The target is a Sel1 repeat family protein from Jiella.

Target sequence: MDIQGFLASVENGGAYVEADLLVDLGMRAALGRDGGVDLVSAHMYFNLADRKGAAGAAVYRQDVAQQMTRAEIVQALKAARHWLSLH

Starting nanobody, numbered sequentially along its chain: QVQLQESGGGLVQAGGSLRLSCAASGSILSGYNAGWYRQAPGKQRELVAAIMPLDITEYANSVKGRFTISRDNAANTVYLQMNSLKPEDTAVYYCNVPARRGDDPPRIYWGQGTQVTVSS

Predicted starting complex, target first:
Amino acid sequence: MDIQGFLASVENGGAYVEADLLVDLGMRAALGRDGGVDLVSAHMYFNLADRKGAAGAAVYRQDVAQQMTRAEIVQALKAARHWLSLH
Amino acid sequence: QVQLQESGGGLVQAGGSLRLSCAASGSILSGYNAGWYRQAPGKQRELVAAIMPLDITEYANSVKGRFTISRDNAANTVYLQMNSLKPEDTAVYYCNVPARRGDDPPRIYWGQGTQVTVSS
Repeated sequence: MDIQGFLASVENGGAYVEADLLVDLGMRAALGRDGGVDLVSAHMYFNLADRKGAAGAAVYRQDVAQQMTRAEIVQALKAARHWLSLH
Repeated sequence: QVQLQESGGGLVQAGGSLRLSCAASGSILSGYNAGWYRQAPGKQRELVAAIMPLDITEYANSVKGRFTISRDNAANTVYLQMNSLKPEDTAVYYCNVPARRGDDPPRIYWGQGTQVTVSS
């Protein structure tokens, strides 16, 4: 599930998103398992997972950040803030 | 601009071992994820193993404990050590690396693939 799918799930009163699911979504996005690498979504997912206390999420976020442009990191932080504003 | 070359495939008996190599042009492996995927005839390509810049690794459940991904940044090469091979591991194995041109989103680059055949 990409960032748009994640946001749509939350906006439709979707199920509680656990930290472990966020880590899995981040890994799928970072590795391109669903058809393409999406580093912006990966960073957002790892950021949210870290805030929920998932072990290792901060390291995954740092690893992805090393692959990103500054503009992409800004995008990911904005996406995480948007998610947090809905909850 | 990005060229990936897999090697090390072949025919092996069940229970045997092979080591796959993926040599990349330039120094791109140190800055990006690298991965091994496989595709058996009539099936979709699936992730086998991946290694991130900070050497975080991920494996498909079907290969955990049997396969090990590693990276040699000085040689710009990614390896897949495959032990305890099973007939269901038979597939073409592909190396991939995402790479970036300018500020564009990264694109995934694939190698040509190397055939692994595991006989019972």

All structures and outcomes here are model predictions, so experiments might show something different.

## Asn33→Leu

The binder's Asn33, in CDR1, hydrogen-bonds to the target's Ala30 backbone and Gln67, and rests against Leu31. Does Asn33→Leu leave predicted binding unchanged?

No, it goes down, and no reliable pose emerges. Leucine is similar in size, but its side chain cannot form hydrogen bonds, which may explain the loss.

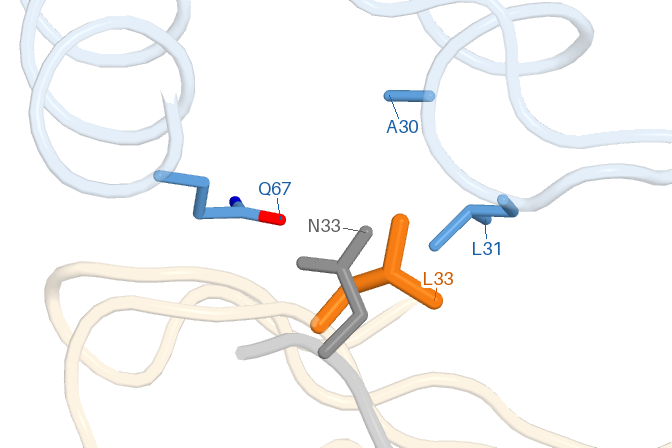
Asn33→Leu overlaid on the earlier pose, with the old side chain gray, the new one orange, and target residues Ala30, Leu31 and Gln67 blue. These views use one predicted model apiece and draw its polar contacts as dashes; the text counts only contacts that most of the models share.

## Pro106→Lys

Pro106, in the binder's CDR3, lies against the target's Leu39. Would predicted binding be better or worse after Pro106→Lys?

Worse, apparently, and the binder's placement becomes uncertain. A long, charged side chain probably suits this greasy spot poorly.

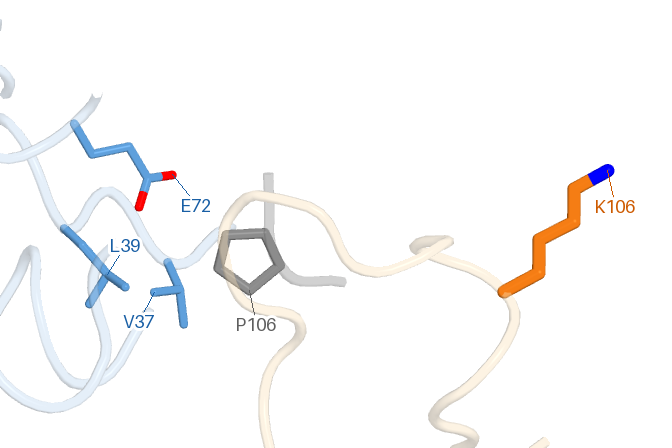
Pro106→Lys overlaid on the earlier pose, near target Val37, Leu39 and Glu72.

## Leu54→Asp + Ile56→His

In CDR2, Leu54 touches the target's Asp63 and Gln66, and its backbone hydrogen-bonds to Asp63. The binder's Ile56 covers target Val59, Tyr60 and Asp63. How does Leu54→Asp + Ile56→His affect modelled binding?

It erodes it, leaving no dependable pose. Aspartate may repel Asp63, and histidine may fit the hydrophobic surface badly, but their effects cannot be separated.

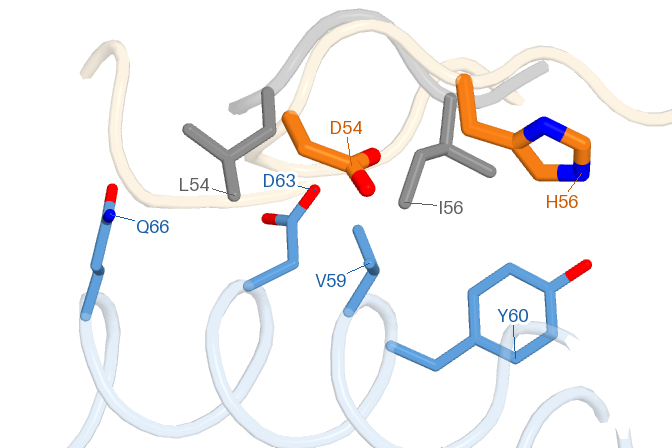
Leu54→Asp + Ile56→His overlaid on the earlier pose, near target Val59, Tyr60, Asp63 and Gln66.

## Asn33→Tyr + Pro105→Ile

The binder's Asn33 meets target Ala30, Leu31 and Gln67, while its Pro105, in CDR3, has no lasting contact. Is Asn33→Tyr + Pro105→Ile a predicted gain or loss?

Seemingly a loss, without a trustworthy pose. Tyrosine may be too bulky to mimic asparagine, though removing proline could also disturb the loop.

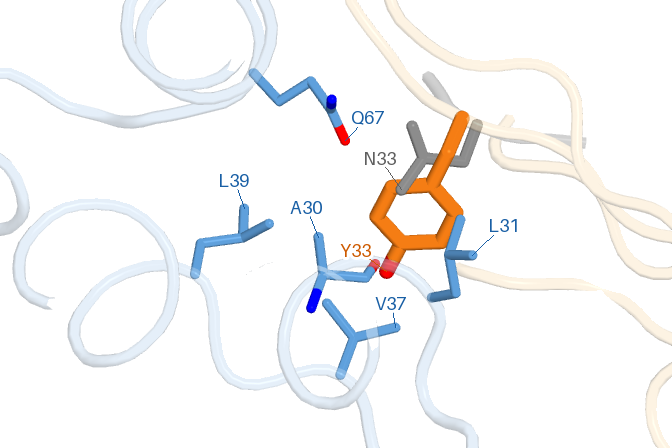
Asn33→Tyr overlaid on the earlier pose, near target Ala30, Leu31 and Gln67.

## Gly31→Lys + Asp104→Glu

Gly31, in CDR1, only grazes the target's Gln67, and Asp104, in CDR3, makes no steady contact. True or false: Gly31→Lys + Asp104→Glu weakens predicted binding?

False: it becomes much stronger, and both changes are kept. Neither new residue adds a contact. The binder's Pro106 reaches target Val37, while its Tyr32, Tyr37 and Leu54 each give up some contact. These shifts do not explain the gain, and neither change can be credited alone.

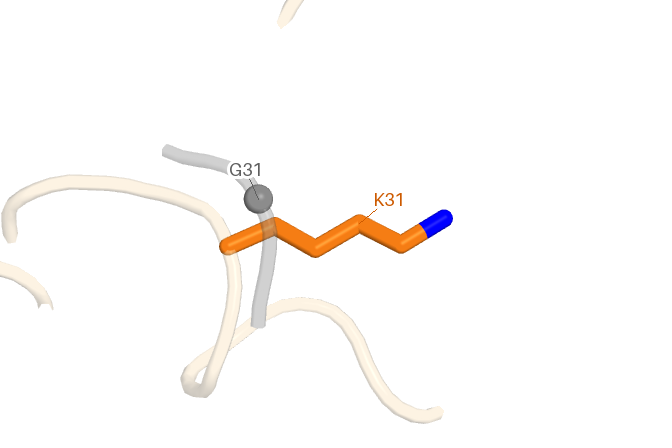
Gly31→Lys, with no target residue close enough to be drawn.

## Asn33→Thr

In the best design so far, Asn33 still engages target Ala30, Leu31 and Gln67. Does Asn33→Thr leave computed binding unchanged?

No, it falls. Threonine keeps the bond to Gln67 but loses Ala30 and Leu31, probably for lack of reach. A restored hydrogen bond from the binder's Tyr37 to the target's Leu31 backbone does not appear to compensate.

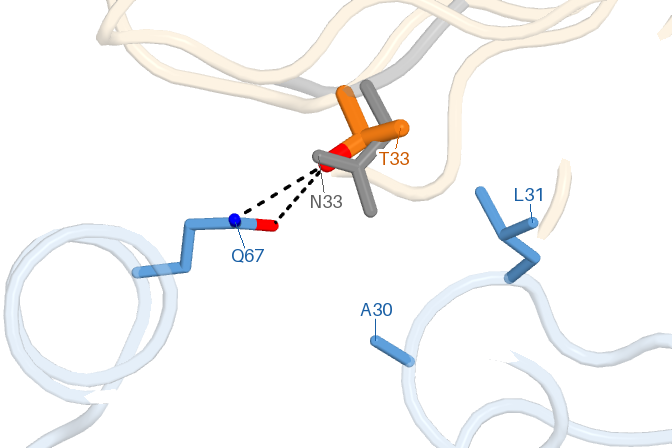
Asn33→Thr beside target Ala30, Leu31 and Gln67.

## Asn33→Ser

Asn33's amide links the target's Ala30 backbone and Gln67. Should we expect better or worse binding after Asn33→Ser?

Worse, by the prediction. Serine merely brushes Leu31 and Gln67, although the binder's Glu58 gains a salt bridge to target Arg33. Polarity alone seems insufficient without asparagine's length and shape.

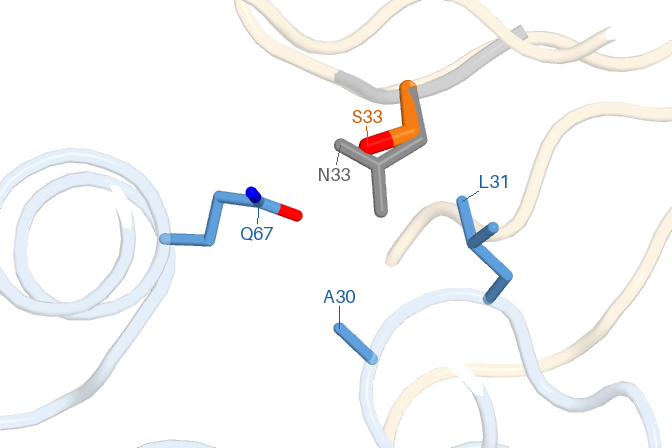
Asn33→Ser beside target Ala30, Leu31 and Gln67.

## Pro53→His

Pro53, in CDR2, sits against the target's Asp63 and Gln67. What does Pro53→His do to predicted binding?

It weakens it. Histidine touches Asp63 and hydrogen-bonds to Gln66, and the Glu58 salt bridge appears again. However, position 53 leaves Gln67, the binder's Leu54 loses target Gln62, and its Ile56 loses Asp63. The larger ring may push the loop out of place.

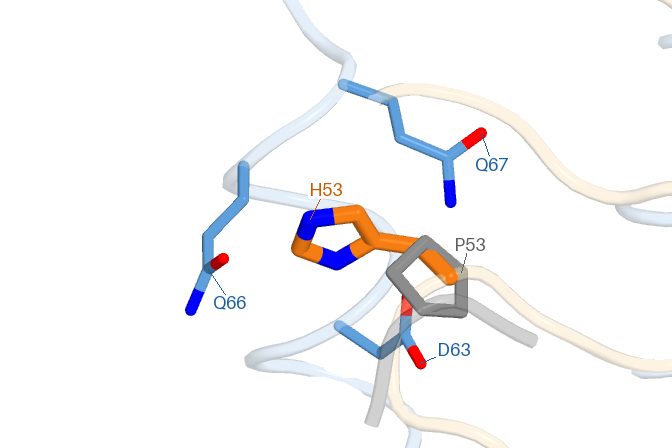
Pro53→His beside target Asp63, Gln66 and Gln67.

## Met52→Lys

Met52, also in CDR2, nestles against target Met27 and Asp63. Would you call Met52→Lys a gain or a loss for modelled binding?

Seemingly a heavy loss, with no convincing pose. Lysine might in principle pair with Asp63, but burying its charge beside Met27 probably costs more than that could repay.

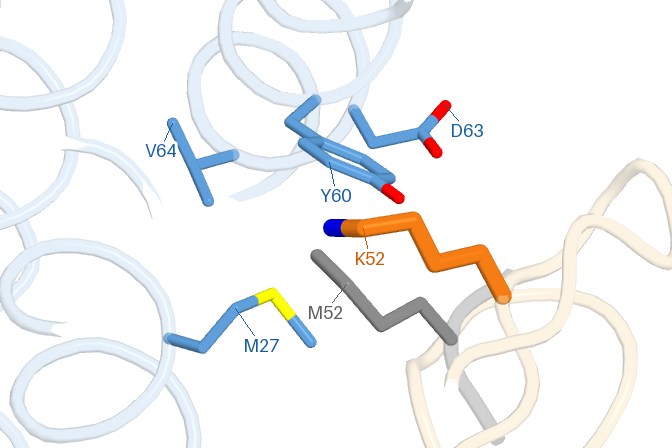
Met52→Lys among target Met27, Tyr60, Asp63 and Val64.

## Leu54→Thr

The binder's Leu54 now leans on target Gln62 and Asp63, with its backbone bonded to Asp63. True or false: Leu54→Thr is predicted to weaken binding?

True, and by a lot. Threonine touches Val59 and Asp63 and hydrogen-bonds to the latter. The binder's Tyr32 and Tyr37 gain contacts, but its Asn33 loses target Ala30 and its Ile56 loses Asp63. Leucine's larger nonpolar surface may be what seats this loop on the helix.

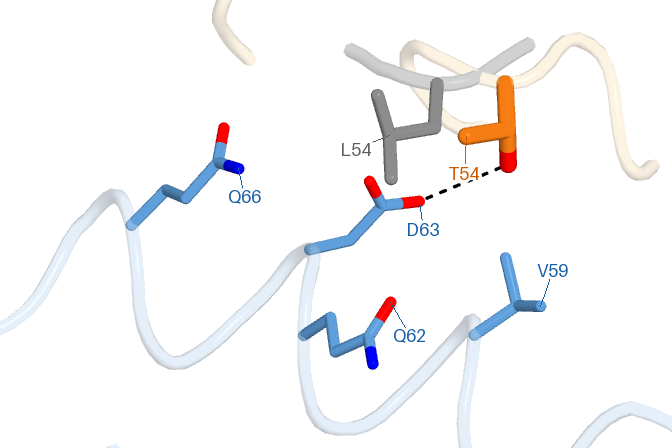
Leu54→Thr beside target Val59, Gln62, Asp63 and Gln66.

## Pro98→Ile

Pro98, in CDR3, touches the target's Val37. Does Pro98→Ile leave predicted binding unchanged?

No, it goes up, and this mutant becomes the best design so far. Isoleucine spans both Val37 and Leu31, likely filling the hydrophobic patch more fully. Elsewhere, the binder's Met52 reaches target Val64, its Lys31 reaches Gln66, and its Pro53 trades Asp63 for Gln66.

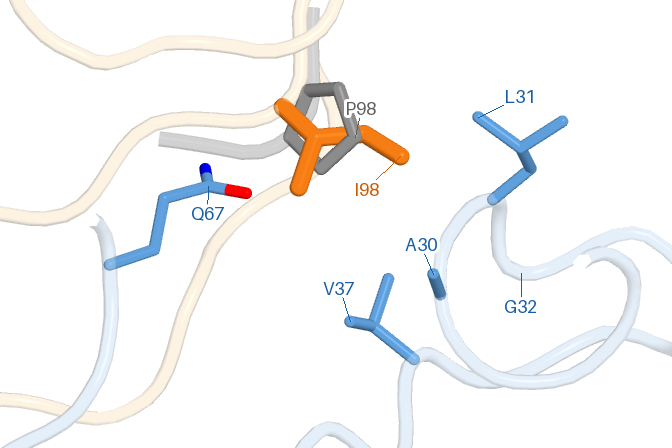
Pro98→Ile beside target Leu31, Val37 and Gln67.

## Lys31→Tyr + Ile108→Ser

The binder's Lys31 rests on target Gln66, and its Ile108, in CDR3, on Val37. Would modelled binding be better or worse after Lys31→Tyr + Ile108→Ser?

Much worse, apparently. Tyrosine keeps the Gln66 contact, but serine hardly reaches Val37, and the binder's Pro53 slips off Gln66. Lost hydrophobic cover on Val37 is a plausible cause, though the tyrosine may contribute.

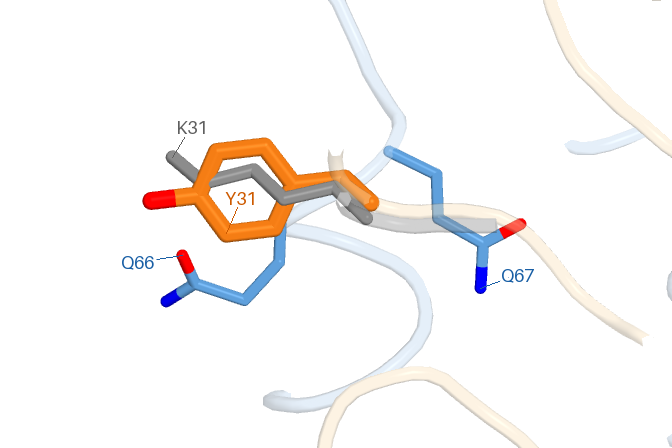
Lys31→Tyr beside target Gln66 and Gln67.

## Lys31→Arg

With the binder's Lys31 lying against target Gln66, how does Lys31→Arg alter predicted binding?

It leaves it about as is, so lysine stays. The Gln66 contact gives way to a backbone hydrogen bond with Gln67. These long, positive side chains seem interchangeable here.

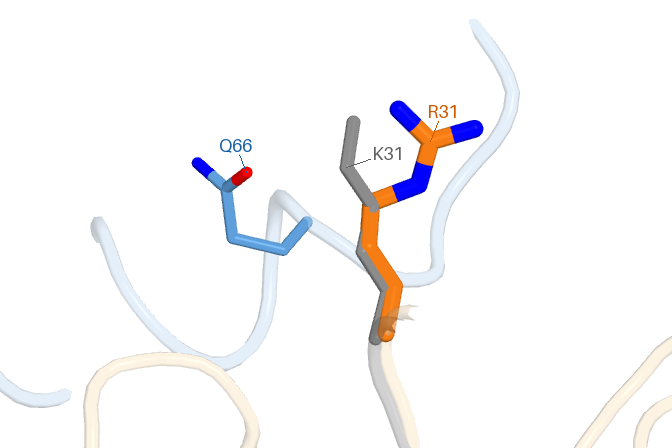
Lys31→Arg beside target Gln66.

## Asn33→His

The binder's Asn33 still bonds to the target's Ala30 backbone and Gln67, and touches Leu31. Is Asn33→His a gain or a loss for computed binding?

Seemingly a loss. Histidine touches Leu31 and hydrogen-bonds to Asp63 and Gln67, and the binder's Glu58 bonds to target Tyr60. Yet the Ala30 bond goes, as do the recently gained contacts with Val64 and Gln66. The ring may find partners at its neighbours' expense.

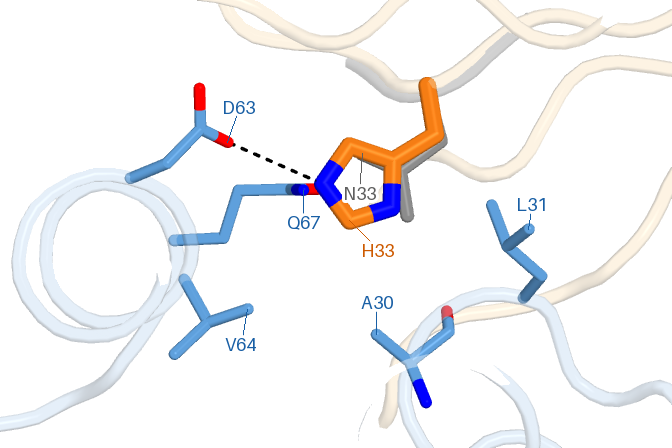
Asn33→His among target Ala30, Leu31, Asp63, Val64 and Gln67.

## Pro53→Val

The binder's Pro53 now contacts target Gln66 and Gln67. True or false: Pro53→Val makes for a weaker binder in the prediction?

False: predicted binding strengthens, and valine is kept. It preserves both contacts and adds a backbone hydrogen bond to Asp63. Unlike proline, valine has a backbone NH to donate, and it is more compact than histidine, which may explain their different outcomes. The gain comes despite the binder's Asn33 losing target Ala30 and Leu31, and its Met52 losing Val64.

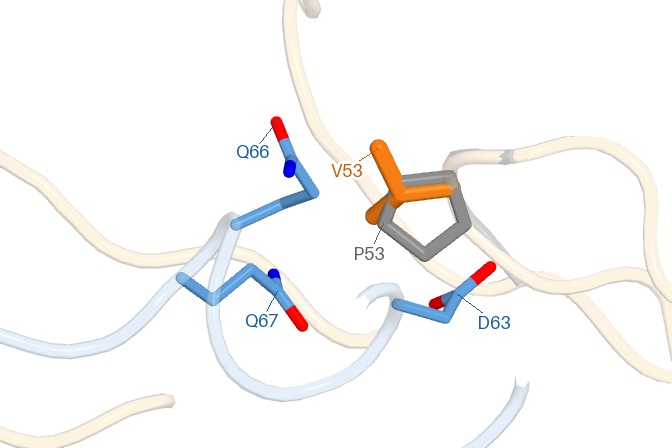
Pro53→Val beside target Asp63, Gln66 and Gln67.

## Pro106→Gly

The binder's Pro106 now covers target Val37 and Leu39. Does Pro106→Gly leave predicted binding unchanged?

Yes, roughly, so proline stays. Glycine only skims both residues. The binder's Arg100 gains a backbone bond to target Gln67, while its Lys31 loses one and its Asp103 leaves Thr69. Proline's packing seems dispensable, suggesting that lysine's earlier trouble came from its charge or length.

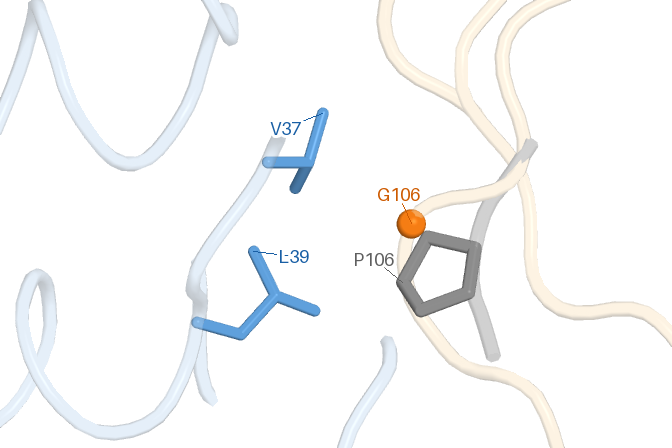
Pro106→Gly beside target Val37 and Leu39.

## What the predictions favor

The best design overall carries Gly31→Lys + Pro53→Val + Pro98→Ile + Asp104→Glu and is predicted to bind far better than the start.

Final sequence: QVQLQESGGGLVQAGGSLRLSCAASGSILSKYNAGWYRQAPGKQRELVAAIMVLDITEYANSVKGRFTISRDNAANTVYLQMNSLKPEDTAVYYCNVIARRGDEPPRIYWGQGTQVTVSS

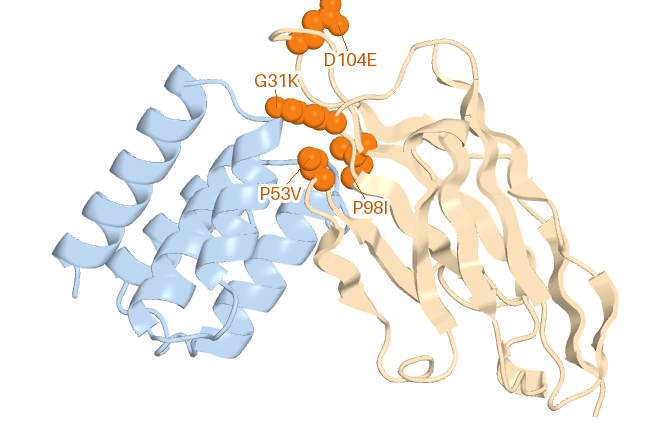
The final complex, with the target pale blue, the binder pale orange, and side chains that differ from the start as orange spheres.

Along the target helix from Val59 to Gln67, the predictions favor nonpolar CDR2 side chains: Met52, which also reaches target Met27, compact Val53, Leu54 and Ile56. The backbone at binder positions 53 and 54 supplies hydrogen bonds to target Asp63. The target's Leu31 and Val37 patch likewise favors hydrophobic cover, from the binder's Ile98 and probably Ile108.

Among polar residues, lysine and arginine do about equally well at binder position 31. The binder's Arg100 forms a salt bridge with target Glu72, though its importance is untested. Asparagine outperforms every replacement tried at binder position 33, even though its contacts fade in the final model.

The predictions argue against lysine at binder positions 52 and 106, histidine at 53, and polar replacements for Leu54. A new hydrogen bond seems a poor bargain when it unsettles the packing around it.